Engineer: A lysine on one of the target's helices meets both acidic and aromatic side chains from our 94-residue minibinder. The target is elongation factor P hydroxylase from Marinomonas.

Target sequence: MLTAKQLVEAFDACFQSNFNTLLVSGADEPLYVPATKTHPALLYFRLDYPSSALHEISHWCIAGEERRKLEDYGYWYEPDTRTEEQQRLFETVEVKPQAVECLFHWAAGMTFRVSVDNLALPEYDASVFERAVYEQVKRYLMSGLPQRAFTFSQYLLAMRCQDTDFNRYMNQQYENNCR

Starting binder: EKDYYVIIEIEYIGDDDPDSNGWDAFIFKLEDISEEALREEMNISADEFNLEKISLFDKETGELSISEDLNITLEADEYDIILEKVEELVKEAE

Backbone model:
Amino acid sequence: MLTAKQLVEAFDACFQSNFNTLLVSGADEPLYVPATKTHPALLYFRLDYPSSALHEISHWCIAGEERRKLEDYGYWYEPDTRTEEQQRLFETVEVKPQAVECLFHWAAGMTFRVSVDNLALPEYDASVFERAVYEQVKRYLMSGLPQRAFTFSQYLLAMRCQDTDFNRYMNQQYENNCR
Amino acid sequence: EKDYYVIIEIEYIGDDDPDSNGWDAFIFKLEDISEEALREEMNISADEFNLEKISLFDKETGELSISEDLNITLEADEYDIILEKVEELVKEAE
């Protein structure tokens, strides 16, 4: 299982040079700050939690060039204030990011659960969202990941498991978790 | 008459480098959607992009009602085509 420090090192190794972007631990809240002439782009994740890092990295890896020019607070995530309708709506646009996050978790040797964390909805049933995320994971495994997501997940797996075939490993993880 | 959110998913082809490709999603209330609203919220400055998917989310049921995979390449400022596809999907859902 990879640590937050190892994830920061992996992100910077994969993306610092080509995307002028650094992953930064220790924030109270996630934040993306685009590059300026005085600093690279900064992708902040909450405290030192590996899962928080992977969550932010997954959103960054699928974000297009135009989105990466803008300051972003992670879709202005306010989980504690969403109604059930707003939560279900938000989930429709979270399927792809969390499918990428799932693959990052498996590459890092971590278990994955969908992120719903909404105190206003303590009895919320996330099973429909969870199934949608795993269906998207299967589509990525069949048709290919977004390129930055592939680069990062492959790098993470290589850090943990020498001589492991990426596709074989991920298909085994899928079969073990998503039967 | 239906009370929908419209979800529009696009894929960017950035700088002819697949490492720069990306995905984005936009959510509109159906009652608020217009060519101007699309232009303001999406703010696409790339020369071209892929309109991947449009979905209707039914506010009453709290579920997706209908989705259509389009996968068509559009140029910047072709927001009228997006609006046309939304309108077609709404008619199909009724």

Analyst: That lysine is K96. It forms salt bridges with binder E9 and E52, while binder W23 lies against it. Nearby, binder Y5, I7, I27, F57 and L64 cover the target helix around L89 and T92. All structures and outcomes here are computed, not measured.

Engineer: The first step combines D19E and W23Y in the binder. Is that affinity-enhancing, affinity-reducing or neutral?

Analyst: Affinity-reducing, by prediction. On strand 2, tyrosine keeps the backbone hydrogen bond to target I62 but loses tryptophan's contact with target V93 and P97. Loop residue E19 adds target Q147. The smaller ring is the likelier cause, though the substitutions come together.

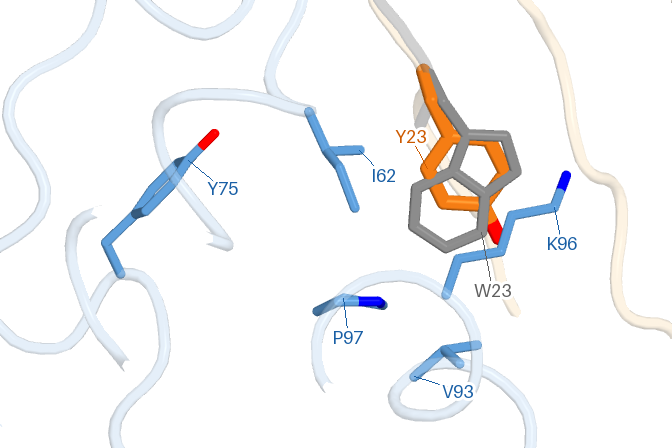
W23Y near target I62, Y75, V93, K96 and P97, with the old side chain gray, the new one orange and target residues blue. Here and below, any dashes link polar atoms that lie close in one sampled model; only those that persist from model to model count as bonds in the text.

Engineer: E60K and the working design bind about equally. True or false?

Analyst: True, as modelled, so E60 stays. Neither side chain makes lasting contact with the target from this loop, which probably explains why reversing the charge matters so little.

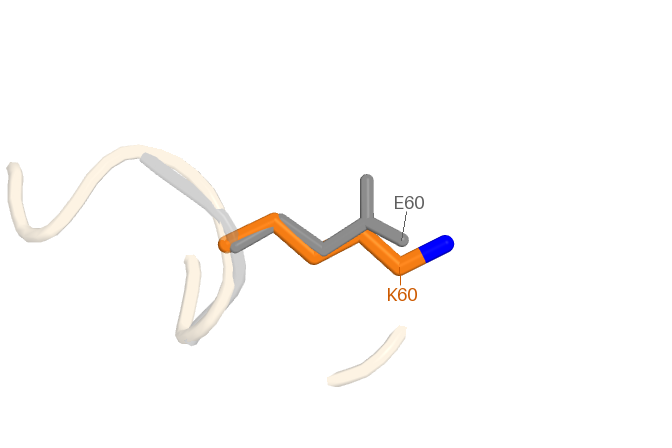
E60K, with no target residue near enough to be drawn.

Engineer: Give me a call on G14H with I27Y: keep, cut or indifferent?

Analyst: Cut; predicted binding worsens. Loop residue H14 gains a hydrogen bond to target E66, and binder S20 engages target E65. But Y27 on strand 2 loses isoleucine's contact with target V93, and binder D19 loses its backbone hydrogen bond to target R148. The new polar contacts apparently fail to compensate.

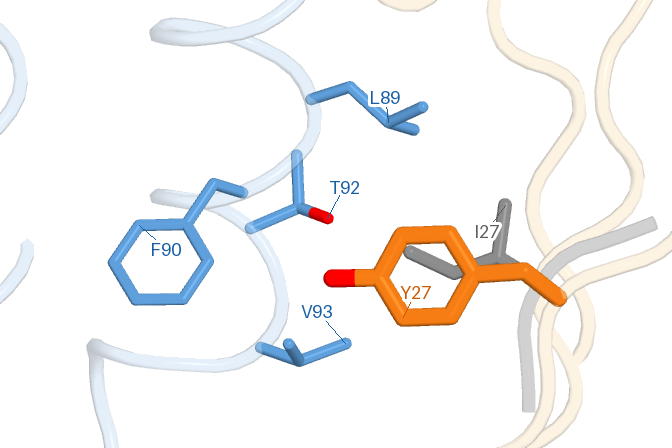
I27Y beside target L89, F90, T92 and V93.

Engineer: How would you classify I7V?

Analyst: Strongly affinity-reducing in the prediction. I7 on strand 1 rests against target L89 and T92, which valine, one carbon smaller, only grazes. Binder F57 also loses target R88, and binder L64 loses target T92, suggesting that isoleucine's reach supports the packing around it.

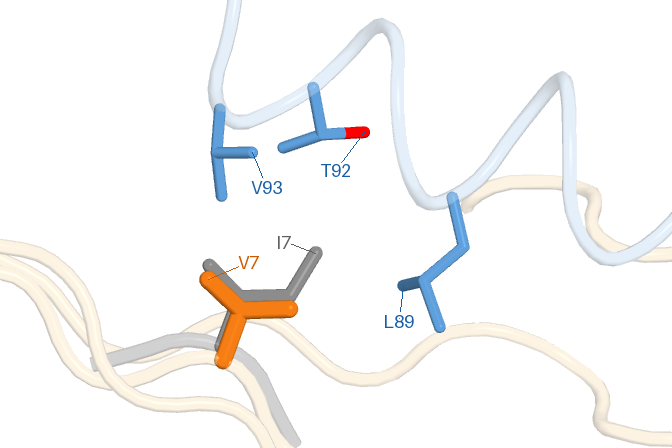
I7V facing target L89, T92 and V93.

Engineer: Suppose I claim D19F binds about as well as the working design.

Analyst: True, according to the prediction, and D19 stays. The new ring keeps contact with the target's own F19 and spreads onto target Q147, R148 and T151, with the backbone hydrogen bond intact. Touching more surface does not necessarily improve a design.

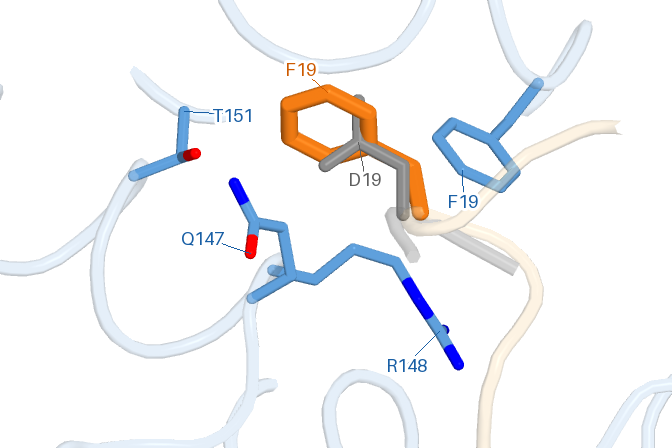
Binder D19F among target F19, Q147, R148 and T151.

Engineer: Keep, cut or indifferent on W23Q with A25V?

Analyst: Cut; expected binding falls sharply. Q23 makes backbone hydrogen bonds to target I62 and G64 but gives up tryptophan's packing against target I62, V93, K96 and P97. Its strand neighbour V25 touches target V93, as alanine does. Losing the large ring probably dominates, although valine's effect is not isolated.

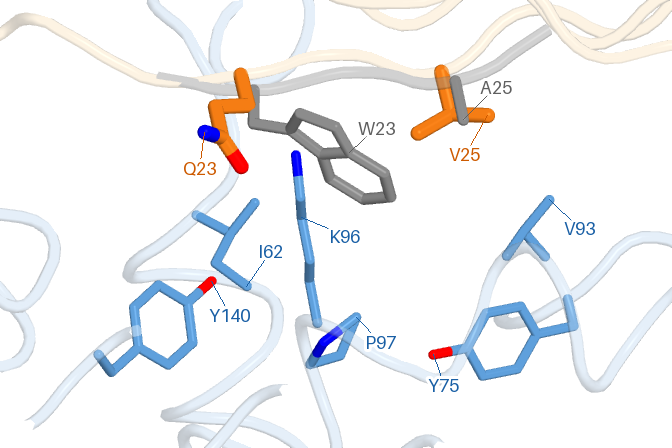
W23Q and A25V with target I62, Y75, V93, K96, P97 and Y140.

Engineer: Does Y5M with E52Y enhance affinity, reduce it or leave it alone?

Analyst: It greatly reduces predicted affinity. M5 on strand 1 retains target L89 and adds target W76, but Y52 on strand 3 cannot replace the salt bridge to target K96. Binder D19 and N21 also lose their backbone hydrogen bonds to target R148. The missing charge is a plausible cause, though either substitution could contribute.

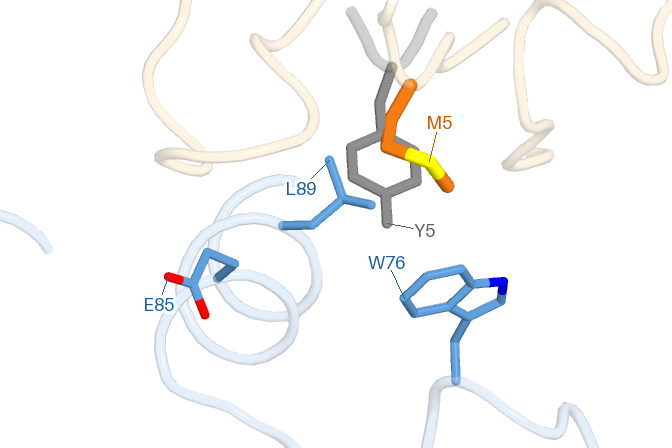
Y5M near target W76, E85 and L89.

Engineer: True or false: F57L is on a par with the working design.

Analyst: False; it is predicted to bind worse. From strand 3, phenylalanine spans target R88, L89 and T92, whereas leucine reaches only L89. Binder L64 loses target T92 too. A broad ring seems to cover this helix face better than a branched side chain.

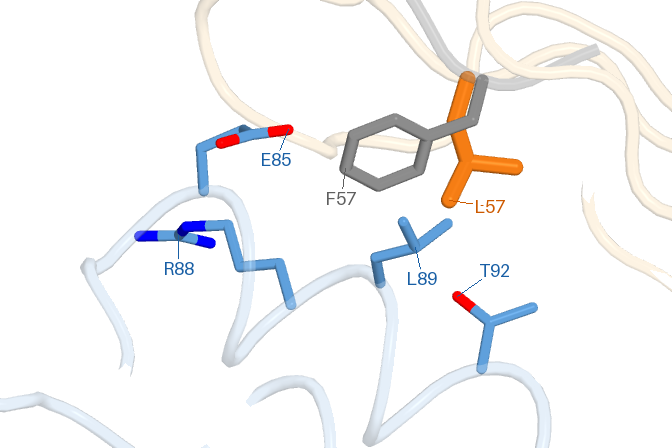
F57L against target E85, R88, L89 and T92.

Engineer: What is your call on E9Q?

Analyst: Cut; modelled binding is far worse. Glutamine is nearly glutamate's size but neutral, and this strand 1 position loses its salt bridge to target K96. The backbone hydrogen bonds from binder D19 and N21 to target R148 also go. As a lone substitution, it points to the charge itself.

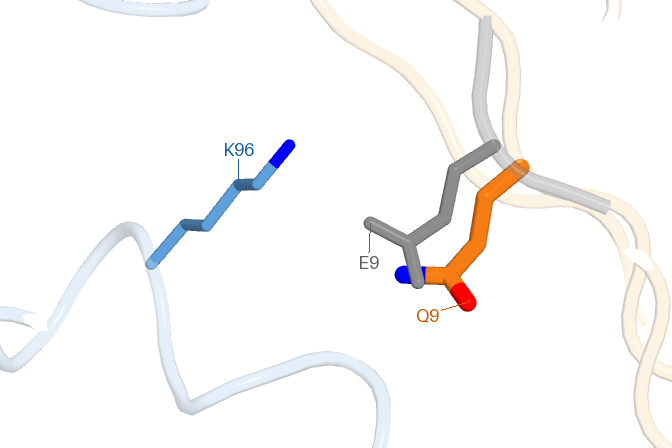
E9Q beside target K96.

Engineer: Classify the step that pairs E9Q with E52R.

Analyst: Predicted to be strongly affinity-reducing. Both glutamates pair with target K96 in the working design, and arginine could repel that lysine. That remains an inference, because the variant cannot be placed reliably enough to read its contacts.

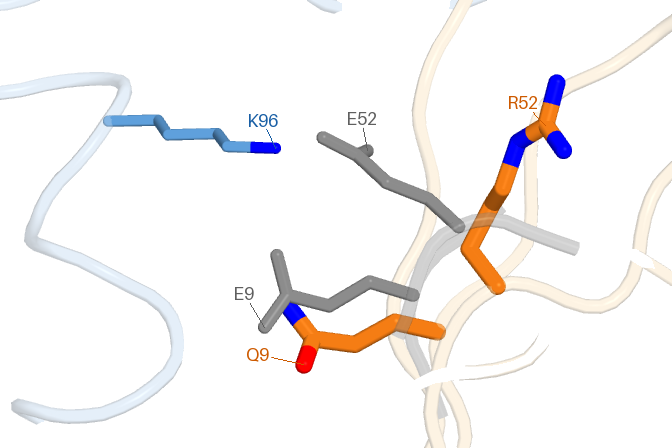
E9Q and E52R with target K96.

Engineer: My claim is that D19E with S20E binds about like the working design.

Analyst: False; it is predicted to bind better and becomes the working design. Where serine only brushes the target, E20 makes a salt bridge with target R68 and lies against target F19, despite the like charge of target E65 nearby. Binder E19 adds packing with target Q147 and R148 and a hydrogen bond to target T151. An acidic loop plausibly suits these arginines, but neither substitution earns the credit alone.

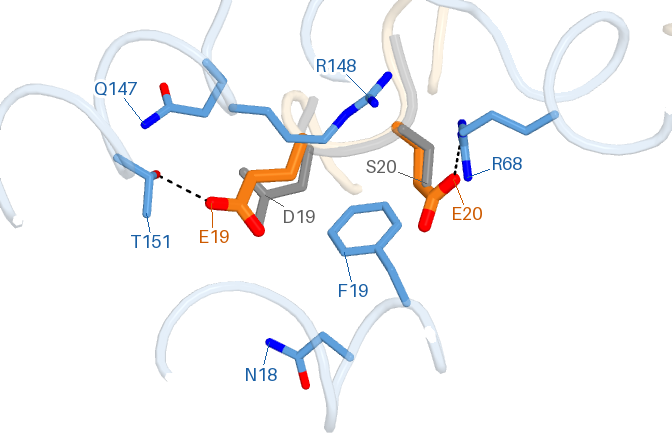
D19E and S20E among target N18, F19, R68, Q147, R148 and T151.

Engineer: Would you keep E9R with L64I, cut it or be indifferent?

Analyst: Cut; computed binding drops steeply. R9 puts a positive charge in place of a partner for target K96. The binder shifts, and its position 64 on strand 4 trades target T92 for E85, Q86 and L89. The result fits E9Q, though the isoleucine may share the blame.

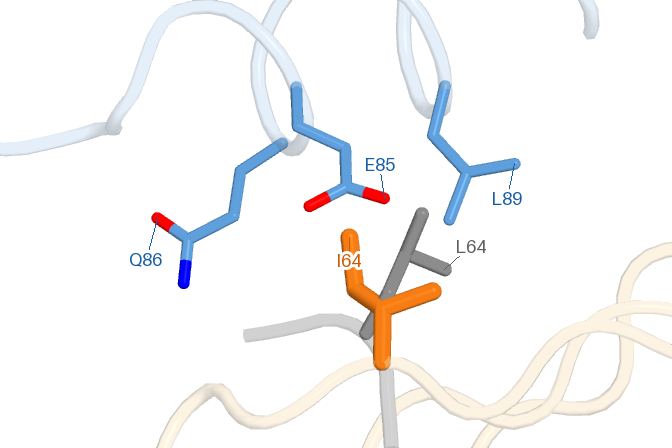
L64I near target E85, Q86 and L89, with the old binder overlaid on the new pose.

Engineer: Is G22A enhancing, reducing or neutral?

Analyst: Affinity-enhancing, as predicted, so it joins the working design. Like glycine, alanine on strand 2 only skims target I62, A63, G64 and R148, now also P146. Binder P18 moves from target Q147 onto F19 and R148, gaining a backbone hydrogen bond to the latter, while binder E19 gives up some packing. Alanine's own contacts explain little; it may restrict the backbone and settle the adjacent loop.

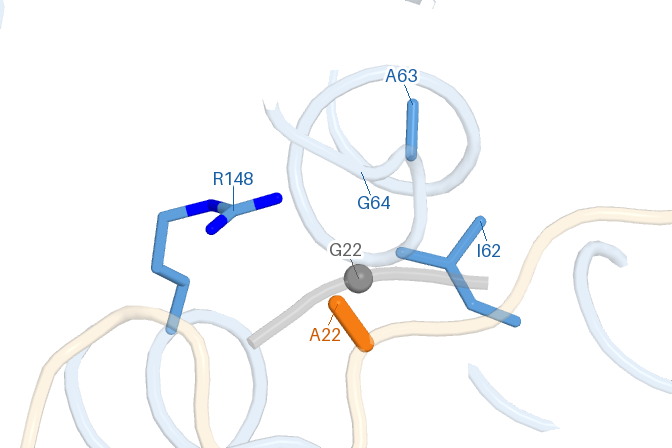
G22A beside target I62, A63, G64 and R148.

Engineer: I7Q leaves binding about where it is. True or false?

Analyst: False; predicted binding is much weaker. Glutamine hydrogen-bonds to target T92 but loses isoleucine's packing there and on L89. Binder A25 loses target V93, and binder F57 and G62 let go of target R88. Together with I7V, this suggests the position needs both nonpolar character and enough bulk.

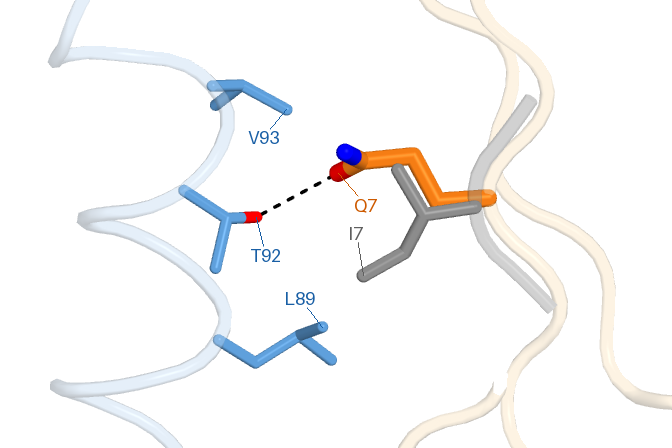
I7Q facing target L89, T92 and V93.

Engineer: I need a call on Y5G with D24P.

Analyst: Cut; binding is expected to be far worse, and the binder sits differently. Glycine removes the ring that covers target L89. Proline on strand 2 loses aspartate's salt bridge to target R67 and hydrogen bond to the backbone of target G64. Both replacements also tend to destabilize strands, so either could be responsible.

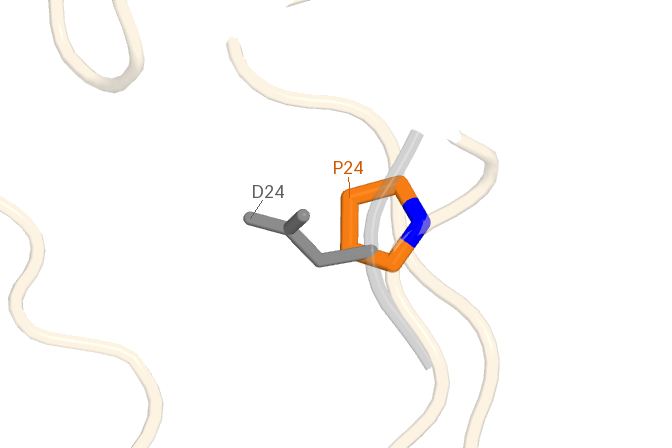
D24P, with the old binder overlaid on the new pose and no target residue near enough to be drawn.

Engineer: Which class does P18E with W23Y fall into?

Analyst: Strongly affinity-reducing, in the prediction. E18 loses proline's packing against target R148, and Y23 again misses target V93 and P97. Binder E9 also loses its salt bridge to target K96, and binder D24 its hydrogen bond to target G64. Tryptophan again looks preferable, though it is never replaced alone.

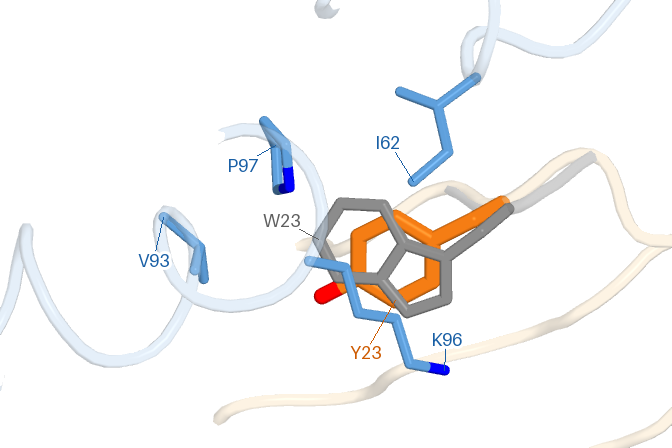
W23Y against target I62, V93, K96 and P97.

Engineer: Which design comes out best overall?

Analyst: The one carrying D19E, S20E and G22A. It is predicted to bind far better than the start, with a confidently modelled interface.

Final binder: EKDYYVIIEIEYIGDDDPEENAWDAFIFKLEDISEEALREEMNISADEFNLEKISLFDKETGELSISEDLNITLEADEYDIILEKVEELVKEAE

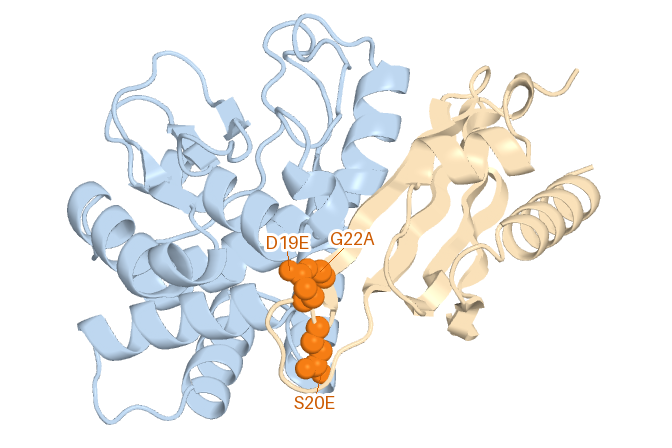
The final complex, with the target pale blue, the binder pale orange and the side chains of D19E, S20E and G22A as orange spheres.

Engineer: So what does this target want from a binder?

Analyst: The predictions favor negative charge around target K96, supplied in the final design by binder E9, E11 and E52, with the clearest evidence for E9. They also favor close nonpolar packing along target L89, T92 and V93: isoleucine at binder position 7, phenylalanine at 57 and, less certainly, Y5 and I27. Binder W23 appears to offer both backbone pairing with target I62 and a ring wide enough to reach V93 and P97, while binder D24 pairs with target R67.

The gains come in and beside the binder's loop at 18 to 20, where the predictions favor glutamates at 19 and 20 and alanine at nearby 22. In the final arrangement, binder P18 lies against target F19 and R148, binder E19 forms salt bridges with target R68 and R148, and binder E20 pairs its backbone with that of target Q147.

They weigh against neutralizing or reversing the acids facing target K96, shrinking the nonpolar side chains or making them polar, and trading established packing for extra hydrogen bonds.